# Designing a nanobody against a GIY-YIG domain protein

The target was a GIY-YIG domain-containing protein from Vibrionaceae.

Target sequence: MLDKTANQCDWFVYLIRTKDAALYCGVTTDVDRRFNEHQENGTKTAKYLRGKQPLILAWYKRVGDKRLAMRLEYRIKRLKKTQKERLCCDEKYWLVFLSTTD

Starting nanobody (numbered sequentially): QVQLQESGGGLVQAGGSLRLSCAASGSTISNSRVTWYRQAPGKQREWVATMGTDGEIMYASSVEGRFTLSRDNAKNTVYLQMNSLKPEDTAVYYCNLLQSVKDYWGQGTQVTVSS

Folding the sequences together gives this model.
């Protein structure tokens, strides 16, 4: 895997809503493919999401850089649910959050 | 360009019903994630319900059983049927369309539920 040079692929950070209304954060280069993998409830489904279908792709943002995407994932996973909900519906909150991530 | 127009809001007594519409132009609604949010005065915008591109529907626990999402592809419109309305449902309701990497928002429609 040579993805440390993958700055030529766009990276996305995303939030998935589970059947219990929880929000799960992940990163990917292909949001539709990754969401479909999670929805199928198979071997490619993240452990946290298994058995929590149906899922809905609640939110995603293009961030370009893999390292930035991983930093954002780390920070977003540590947010309270109300803060994750705010990311989904408050563009200014997202932009400030992004600007404070290196 | 994608534009969204919410409609169907108004004043209704508690226990009543309203049907909100989110009509889209410039894009096909069936290939988008459609979400309703609401915002009461002085409160944060709150998730209400989402229809995914695969047709899966999810509701916030505060509205489940009372609100129903549906879609009319021929009219390029999503509906939110709101039954058994309560004063705490009073808010401006916004439709959000998430398509690829872009969010689109309507102007909102006011729903006021009197006791």
């Amino acid at each position: 895997m040579l993805d440390k040079t993958a700055n030529q692929c766009d990276w996305f950070v995303y939030l998935i809503r589970t059947k219990d209304a929880a929000l799960y954060c992940g990163v990917t280069t292909d949001v539709d493919r990754r969401f479909n993998e999670h929805q199928e409830n198979g071997t490619k489904t993240a452990k946290y999401l298994r058995g929590k279908q149906p899922l809905i792709l609640a939110w995603y943002k293009r961030v370009g850089d893999k390292r930035l995407a991983m930093r954002l994932e780390y920070r977003i996973k540590r947010l309270k649910k109300t803060q994750k909900e705010r990311l989904c519906c408050d563009e200014k909150y997202w932009l400030v959050f992004l600007s404070t991530t290196d | 360009q994608v534009q969204l127009q919410e409609s169907g809001g108004g004043l209704v007594q508690a226990g009543g019903s309203l049907r909100l519409s989110c009509a889209a132009s410039g894009s096909t609604i069936s290939n988008s994630r459609v979400t309703w949010y609401r915002q009461a005065p002085g409160k944060q915008r709150e998730w209400v319900a989402t229809m995914g591109t695969d047709g899966e529907i999810m509701y916030a626990s505060s509205v489940e059983g009372r609100f129903t999402l549906s879609r009319d592809n021929a009219k390029n419109t999503v509906y939110l049927q709101m039954n058994s309305l309560k004063p705490e449902d009073t808010a401006v309701y916004y439709c959000n369309l998430l398509q690829s990497v872009k969010d689109y928002w309507g102007q909102g429609t006011q729903v006021t539920v009197s006791s």

All structures and outcomes here were computed, and none came from a binding experiment.

## The CDR1 and CDR3 loops

The first candidate changed the binder's R to I at position 33 in CDR1, plus L to N at 98, Q to K at 99 and S to G at 100 in CDR3. The old residues had no assignable contacts, because the starting nanobody lacked a reliable pose.

Predicted affinity turned out much higher, and this became the incumbent. I33 lay against target L57, A58, W59 and Y60. N98 hydrogen-bonded to the backbone of target Y60, K99 reached Y60 through its own backbone, and G100 paired backbones with target R62. A hydrophobic contact beside backbone bonds probably suited this target strand, though no change was isolated.

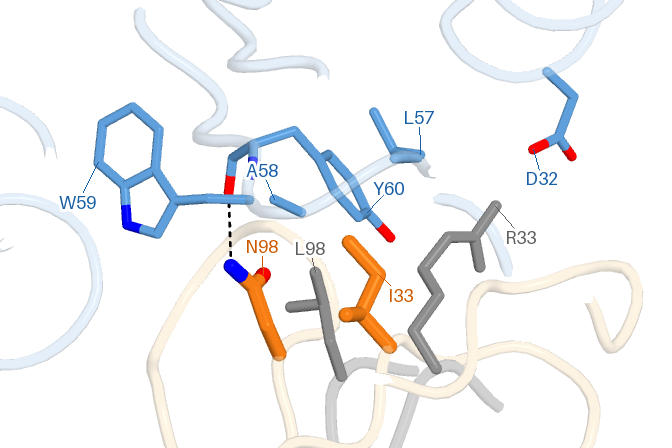
R to I at 33 and L to N at 98 near target L57 to Y60, with old side chains gray, new ones orange and target residues blue. Here and below, any dashes link polar atoms that lie close in one sampled model; the description keeps to bonds found in a majority of the models.

The next candidate changed I to Y at position 33, D to T at 54 and M to W at 58 (both CDR2), and K to R at 102. I33 had covered the target strand, and M58 had nestled against target R17, T18, L55 and I56. D54 had grazed target F35 and N36, and K102 target K61 and E91.

There was reason to expect much weaker binding. No convincing pose emerged, perhaps because the aromatic rings fitted poorly where aliphatic side chains had sat.

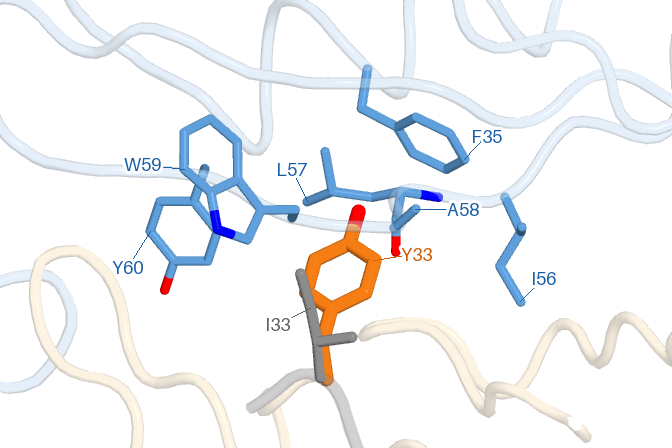
I to Y at 33, overlaid on the earlier pose beside target I56 to Y60.

Then came T to F at position 50 and I to S at 57 in CDR2, with N to F at 98 and V to Y at 101. T50 had rested on target I56, which I57 only brushed. N98 had bonded to target Y60, and V101 had skimmed target K61, R62 and E91.

With these changes, recognition was predicted to deteriorate sharply, leaving no dependable pose. Phenylalanine cannot make asparagine's side-chain hydrogen bond, and the added rings may have crowded the interface.

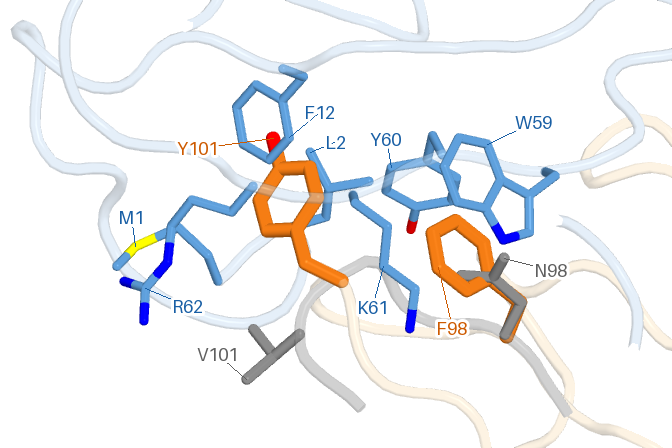
V to Y at 101 and N to F at 98, overlaid on the earlier pose near target W59 to R62.

Another candidate changed E to G at position 56 in CDR2 and D to S at 103 in CDR3. E56 had leaned on target F35 and I56. D103 had formed a salt bridge with target K61 and a backbone hydrogen bond to E91, while pressing against that residue's like charge.

Computed affinity came out much lower. G56 hardly reached target I56, and S103 had no consistent partner. The pose shifted, I33 left target A58 and W59, and framework Y37 lost its bond to target C88. Removing support from two loops at once may have loosened the fit.

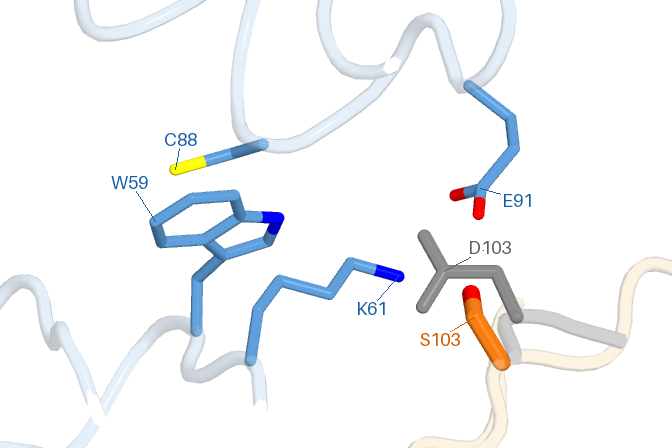
D to S at 103 beside target W59, K61, C88 and E91.

Next were T to L at position 35 in CDR1 and V to L at 101. T35 had been marginally in touch with target A58, and V101 with target K61, R62 and E91.

Binding was expected to be far weaker, and the model found no credible arrangement. Those light contacts may not have meant there was room for leucine.

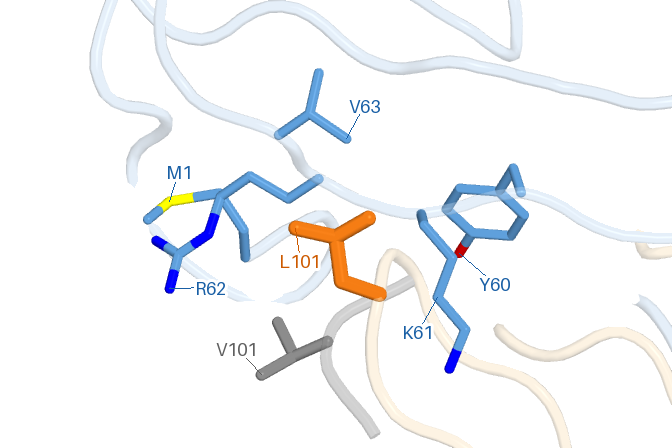
V to L at 101, overlaid on the earlier pose near target Y60 to V63.

D to S at position 103 was then paired with V to M at 34 in CDR1. V34 had no regular target contact, while D103 had engaged target K61 and E91.

Modelled recognition deteriorated greatly, with no trustworthy pose. The lost salt bridge could have mattered, or methionine could have disturbed the nanobody's own packing. The contacts did not settle it.

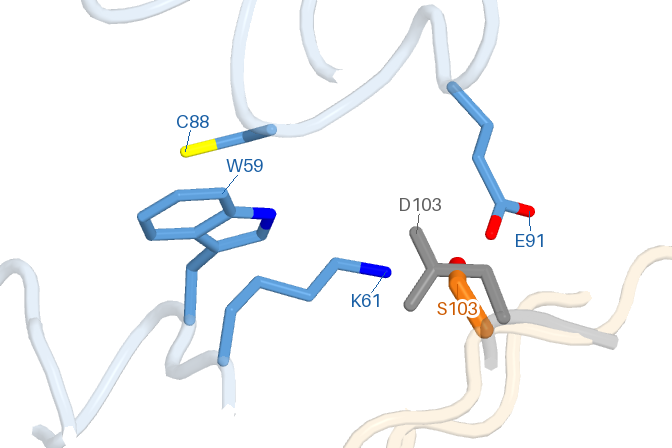
D to S at 103, overlaid on the earlier pose near target K61 and E91.

The following candidate changed I to L at position 33, D to E at 54, I to L at 57 and G to K at 100. I33 had lain on target L57 to Y60, and G100 had paired with target R62. D54 had just reached target F35 and N36, and I57 target I56.

Predicted affinity fell steeply, and the pose became uncertain. Leucine branches differently from isoleucine, and lysine might have been repelled by target R62, but neither explanation was tested alone.

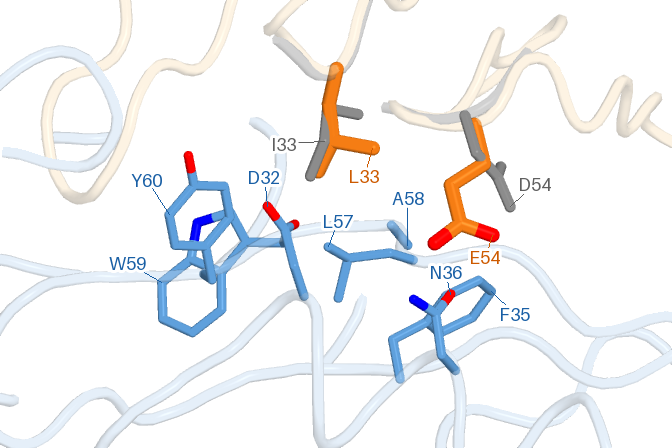
I to L at 33 and D to E at 54, overlaid on the earlier pose near target F35, N36 and L57 to Y60.

## CDR2 and the CDR3 turn

A further candidate changed T to R at position 53 and D to N at 54 in CDR2, with V to G at 101. All had made only glancing contacts: T53 with target D32 and L57, D54 with target F35 and N36, and V101 with target K61, R62 and E91.

The model gave reason to expect much stronger binding, making this the incumbent. R53 formed a salt bridge with target D32 and both hydrogen-bonded to and lay against target Y60. N54 bonded to target N36, while G101 stayed in light contact. G100's backbone bond moved from target R62 to Y60, K99 lost its bond, and I33 left target W59. Arginine's reach and charge probably suited the acidic spot on the target helix, although the changes shared the credit.

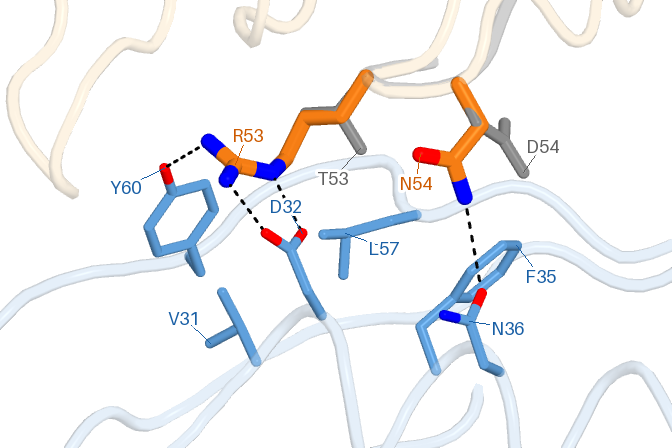
T to R at 53 and D to N at 54 near target D32, N36 and Y60.

Next came T to S at position 50, K to F at 99 and G to D at 100. T50 had sat against target I56, K99 had grazed target Y60, and G100's backbone had bonded to Y60.

Recognition was predicted to continue about unaltered, so the incumbent stayed. D100 kept the backbone bond and added a salt bridge with target R62, S50 hardly touched target I56, and F99 remained peripheral. The new charge pair may have offset lost packing, or simply been worth little.

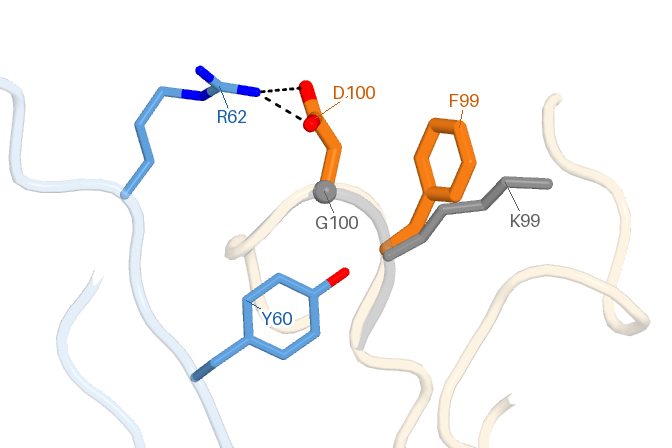
G to D at 100 and K to F at 99 beside target Y60 and R62.

D to S at position 103 returned, now with S to A at 32 in CDR1. S32 had no lasting target contact. D103 had bridged to target K61 while sitting near the negative E91.

Computed affinity turned out higher, and this became the incumbent. S103 hydrogen-bonded to target K61, and A32 made no steady contact. Serine plausibly kept a polar link while relieving repulsion from E91. The same change had appeared in two losing candidates, so any benefit seemed to depend on the surrounding sequence.

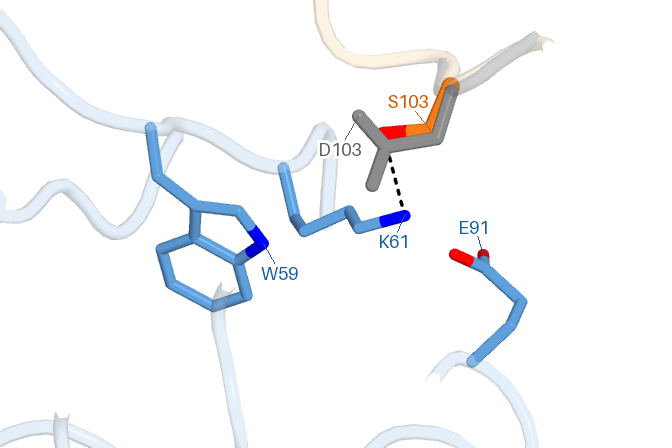
D to S at 103 beside target W59, K61 and E91.

The next candidate changed I to T at position 33 and K to Q at 99. I33 had covered target L57, A58 and Y60, whereas K99 only brushed Y60.

Much weaker binding was expected. T33 bonded to the backbone of target L57 and still touched A58, while Q99 stayed marginal. Binder W47 and M58 gained contacts with target A21 and K19, respectively. However, R53 and S103 lost their hydrogen bonds to target Y60 and K61, and N98 no longer rested on Y60. Isoleucine's shape had probably helped seat the neighboring loops.

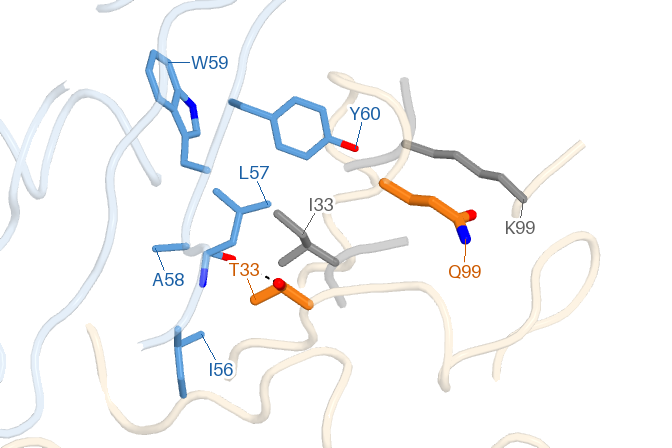
I to T at 33 and K to Q at 99 near target I56 to Y60.

Then came T to I at position 50 and G to N at 100. T50 had contacted target I56, and in this incumbent G100's backbone bonded to both target Y60 and R62.

Modelled recognition remained about the same, and neither change was kept. I50 reached target A58 as well as I56, but M58 lost target T18, and N100 retained only the Y60 bond. Gains and losses may have cancelled.

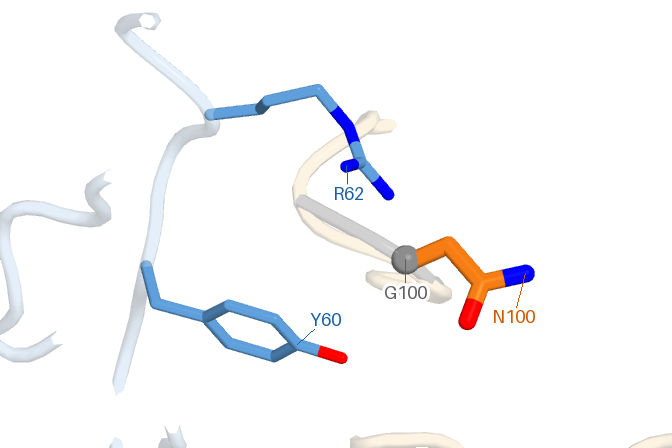
G to N at 100 beside target Y60 and R62.

## The flanks of CDR2 and CDR3

Another candidate changed G to D at position 52 and M to E at 58 in CDR2, with S to P at 103. G52 had skimmed target I56, M58 had fitted against target R17, T18, L55 and I56, and S103 had bonded to target K61.

Predicted affinity came out far lower, without a reliable pose. Acids likely suited the hydrophobic surface around target I56 poorly, and proline had no hydroxyl to offer K61.

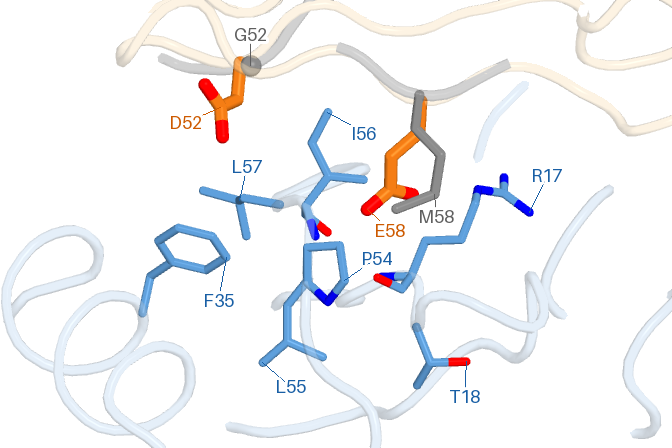
M to E at 58 and G to D at 52, overlaid on the earlier pose near target R17, T18, L55 and I56.

Next were G to R at position 101 and S to W at 103. G101 had paired backbones with target R62, and S103 had bonded to target K61.

There was reason to expect far weaker binding. The nanobody docked differently, with W103 against target R33, N36, E37 and E40, and R101 grazing target E40, G42 and T43. The original site probably could not accommodate this much bulk.

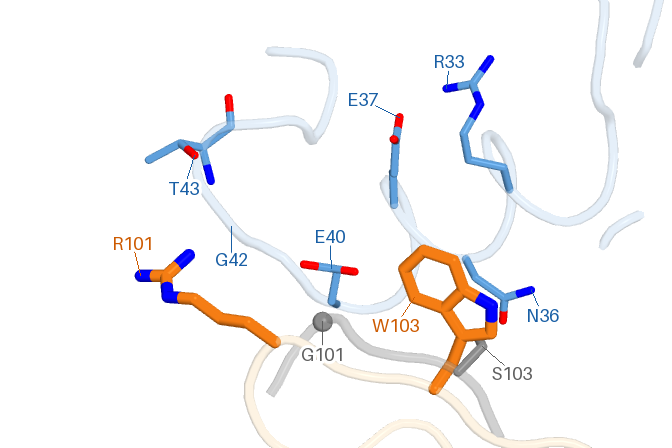
S to W at 103 and G to R at 101 near target R33, N36, E37 and E40, with the old binder overlaid on the new pose.

The following candidate changed M to T at position 58 and G to F at 100. M58 had occupied its patch around target L55 and I56, and G100 had bonded to target Y60 and R62.

Recognition was predicted to deteriorate. In a different pose, T58 hydrogen-bonded to target N36 and F100 only brushed target Y60. Threonine may have lacked methionine's reach, though the new ring could also have contributed.

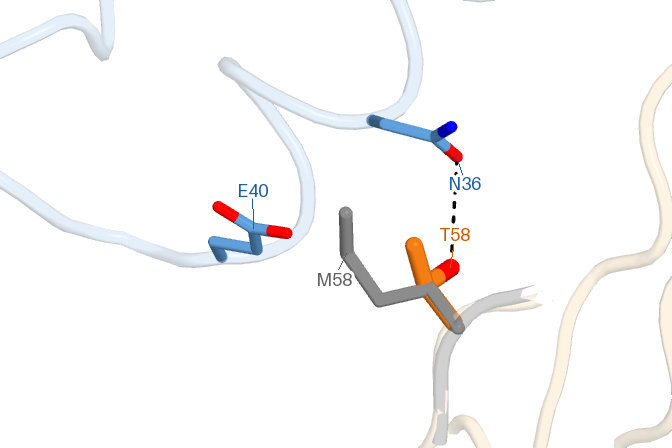
M to T at 58 near target N36 and E40, with the old binder overlaid on the new pose.

Then G to E at position 52 was combined with M to V at 58. G52 had lightly touched target I56, while M58 had spanned target R17, T18, L55 and I56.

Computed affinity was much lower. E52 lay against target F35 and I56 and bonded to the L57 backbone, and framework Q44 bonded to the backbone of target T82. But V58 retained only target I56, while I33 lost target A58, E56 lost target I56, and R53 lost its bond to target Y60. Valine seemed too short, and glutamate may have displaced its neighbors.

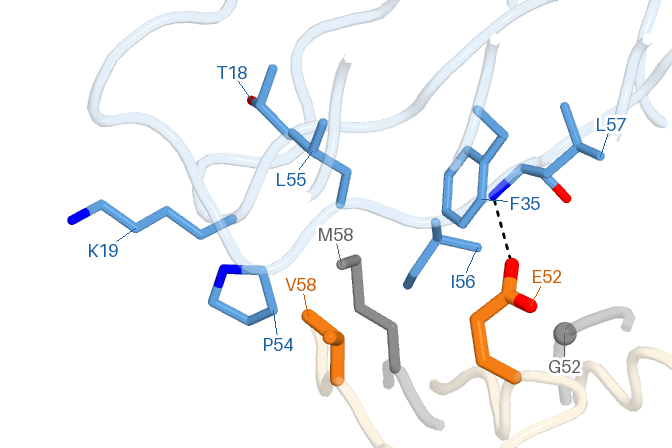
M to V at 58 and G to E at 52 near target T18, F35 and L55 to L57.

A further candidate changed M to F at position 58 and S to N at 103. M58 had filled the same patch, and S103 had bonded to target K61.

Binding was expected to be much weaker. The pose changed, putting F58 against target N36 and bonding N103 to the backbone of target L57. A rigid ring apparently could not stand in for flexible methionine, although asparagine may have shared the blame.

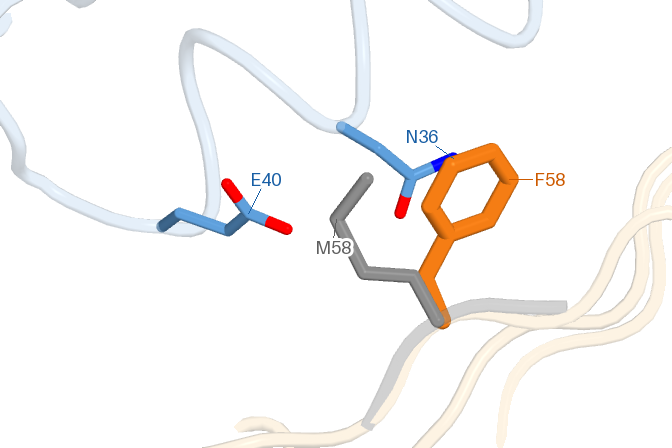
M to F at 58 near target N36 and E40, with the old binder overlaid on the new pose.

Next came R to K at position 53, E to K at 56 and G to A at 100. R53 had engaged target D32 and Y60, E56 had leaned on target I56, and G100 had bonded to target Y60 and R62.

Predicted recognition continued essentially unaltered, so the incumbent stayed. K53 kept the salt bridge and rested on Y60 without the hydrogen bond, K56 grazed I56, and A100 kept the backbone bonds. A long, positive side chain at 53 seemed to matter more than arginine specifically.

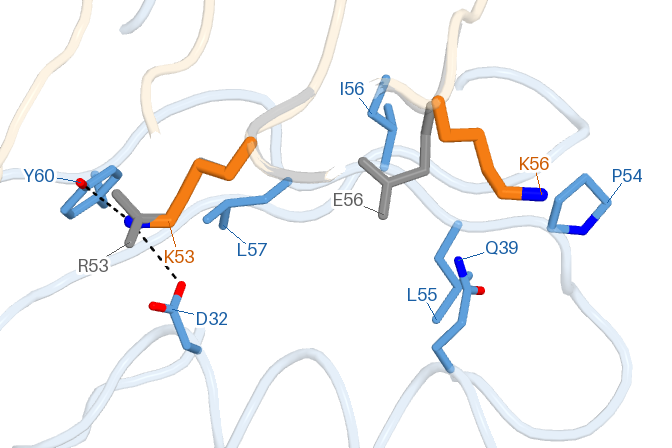
R to K at 53 and E to K at 56 near target D32, I56 and Y60.

## The whole interface

The best design carried A32, I33, R53, N54, N98, K99, G100, G101 and S103. It had a confidently modelled interface and was predicted to bind far better than the start.

Its sequence: QVQLQESGGGLVQAGGSLRLSCAASGSTISNAIVTWYRQAPGKQREWVATMGRNGEIMYASSVEGRFTLSRDNAKNTVYLQMNSLKPEDTAVYYCNLNKGGKSYWGQGTQVTVSS

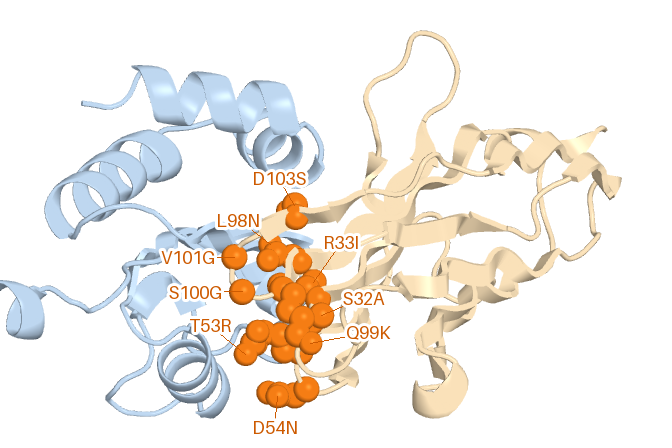
The final complex, with the target pale blue, the binder pale orange and side chains differing from the start as orange spheres.

The predictions favored a binder that gripped the target strand around I56 to R62. They favored isoleucine at 33 against target L57, A58 and Y60, methionine at 58 across target R17, T18, L55 and I56, and arginine or lysine at 53 facing target D32. In CDR3, they favored N98, G100 and G101 for hydrogen bonds with target Y60 and R62, and a small polar serine at 103 beside target K61. T50 and E56 covered target I56. In the framework, Y37, R45 and W105 met target C89, Y37 also bonded to C88, and W47 rested on target R17.

Serine or isoleucine at 50 and alanine, asparagine or aspartate at 100 appeared tolerable. The predictions argued against replacing I33 or M58, putting acids at 52, or adding bulk at 101 and 103. Every candidate combined changes, so these preferences remained inferences from groups of changes.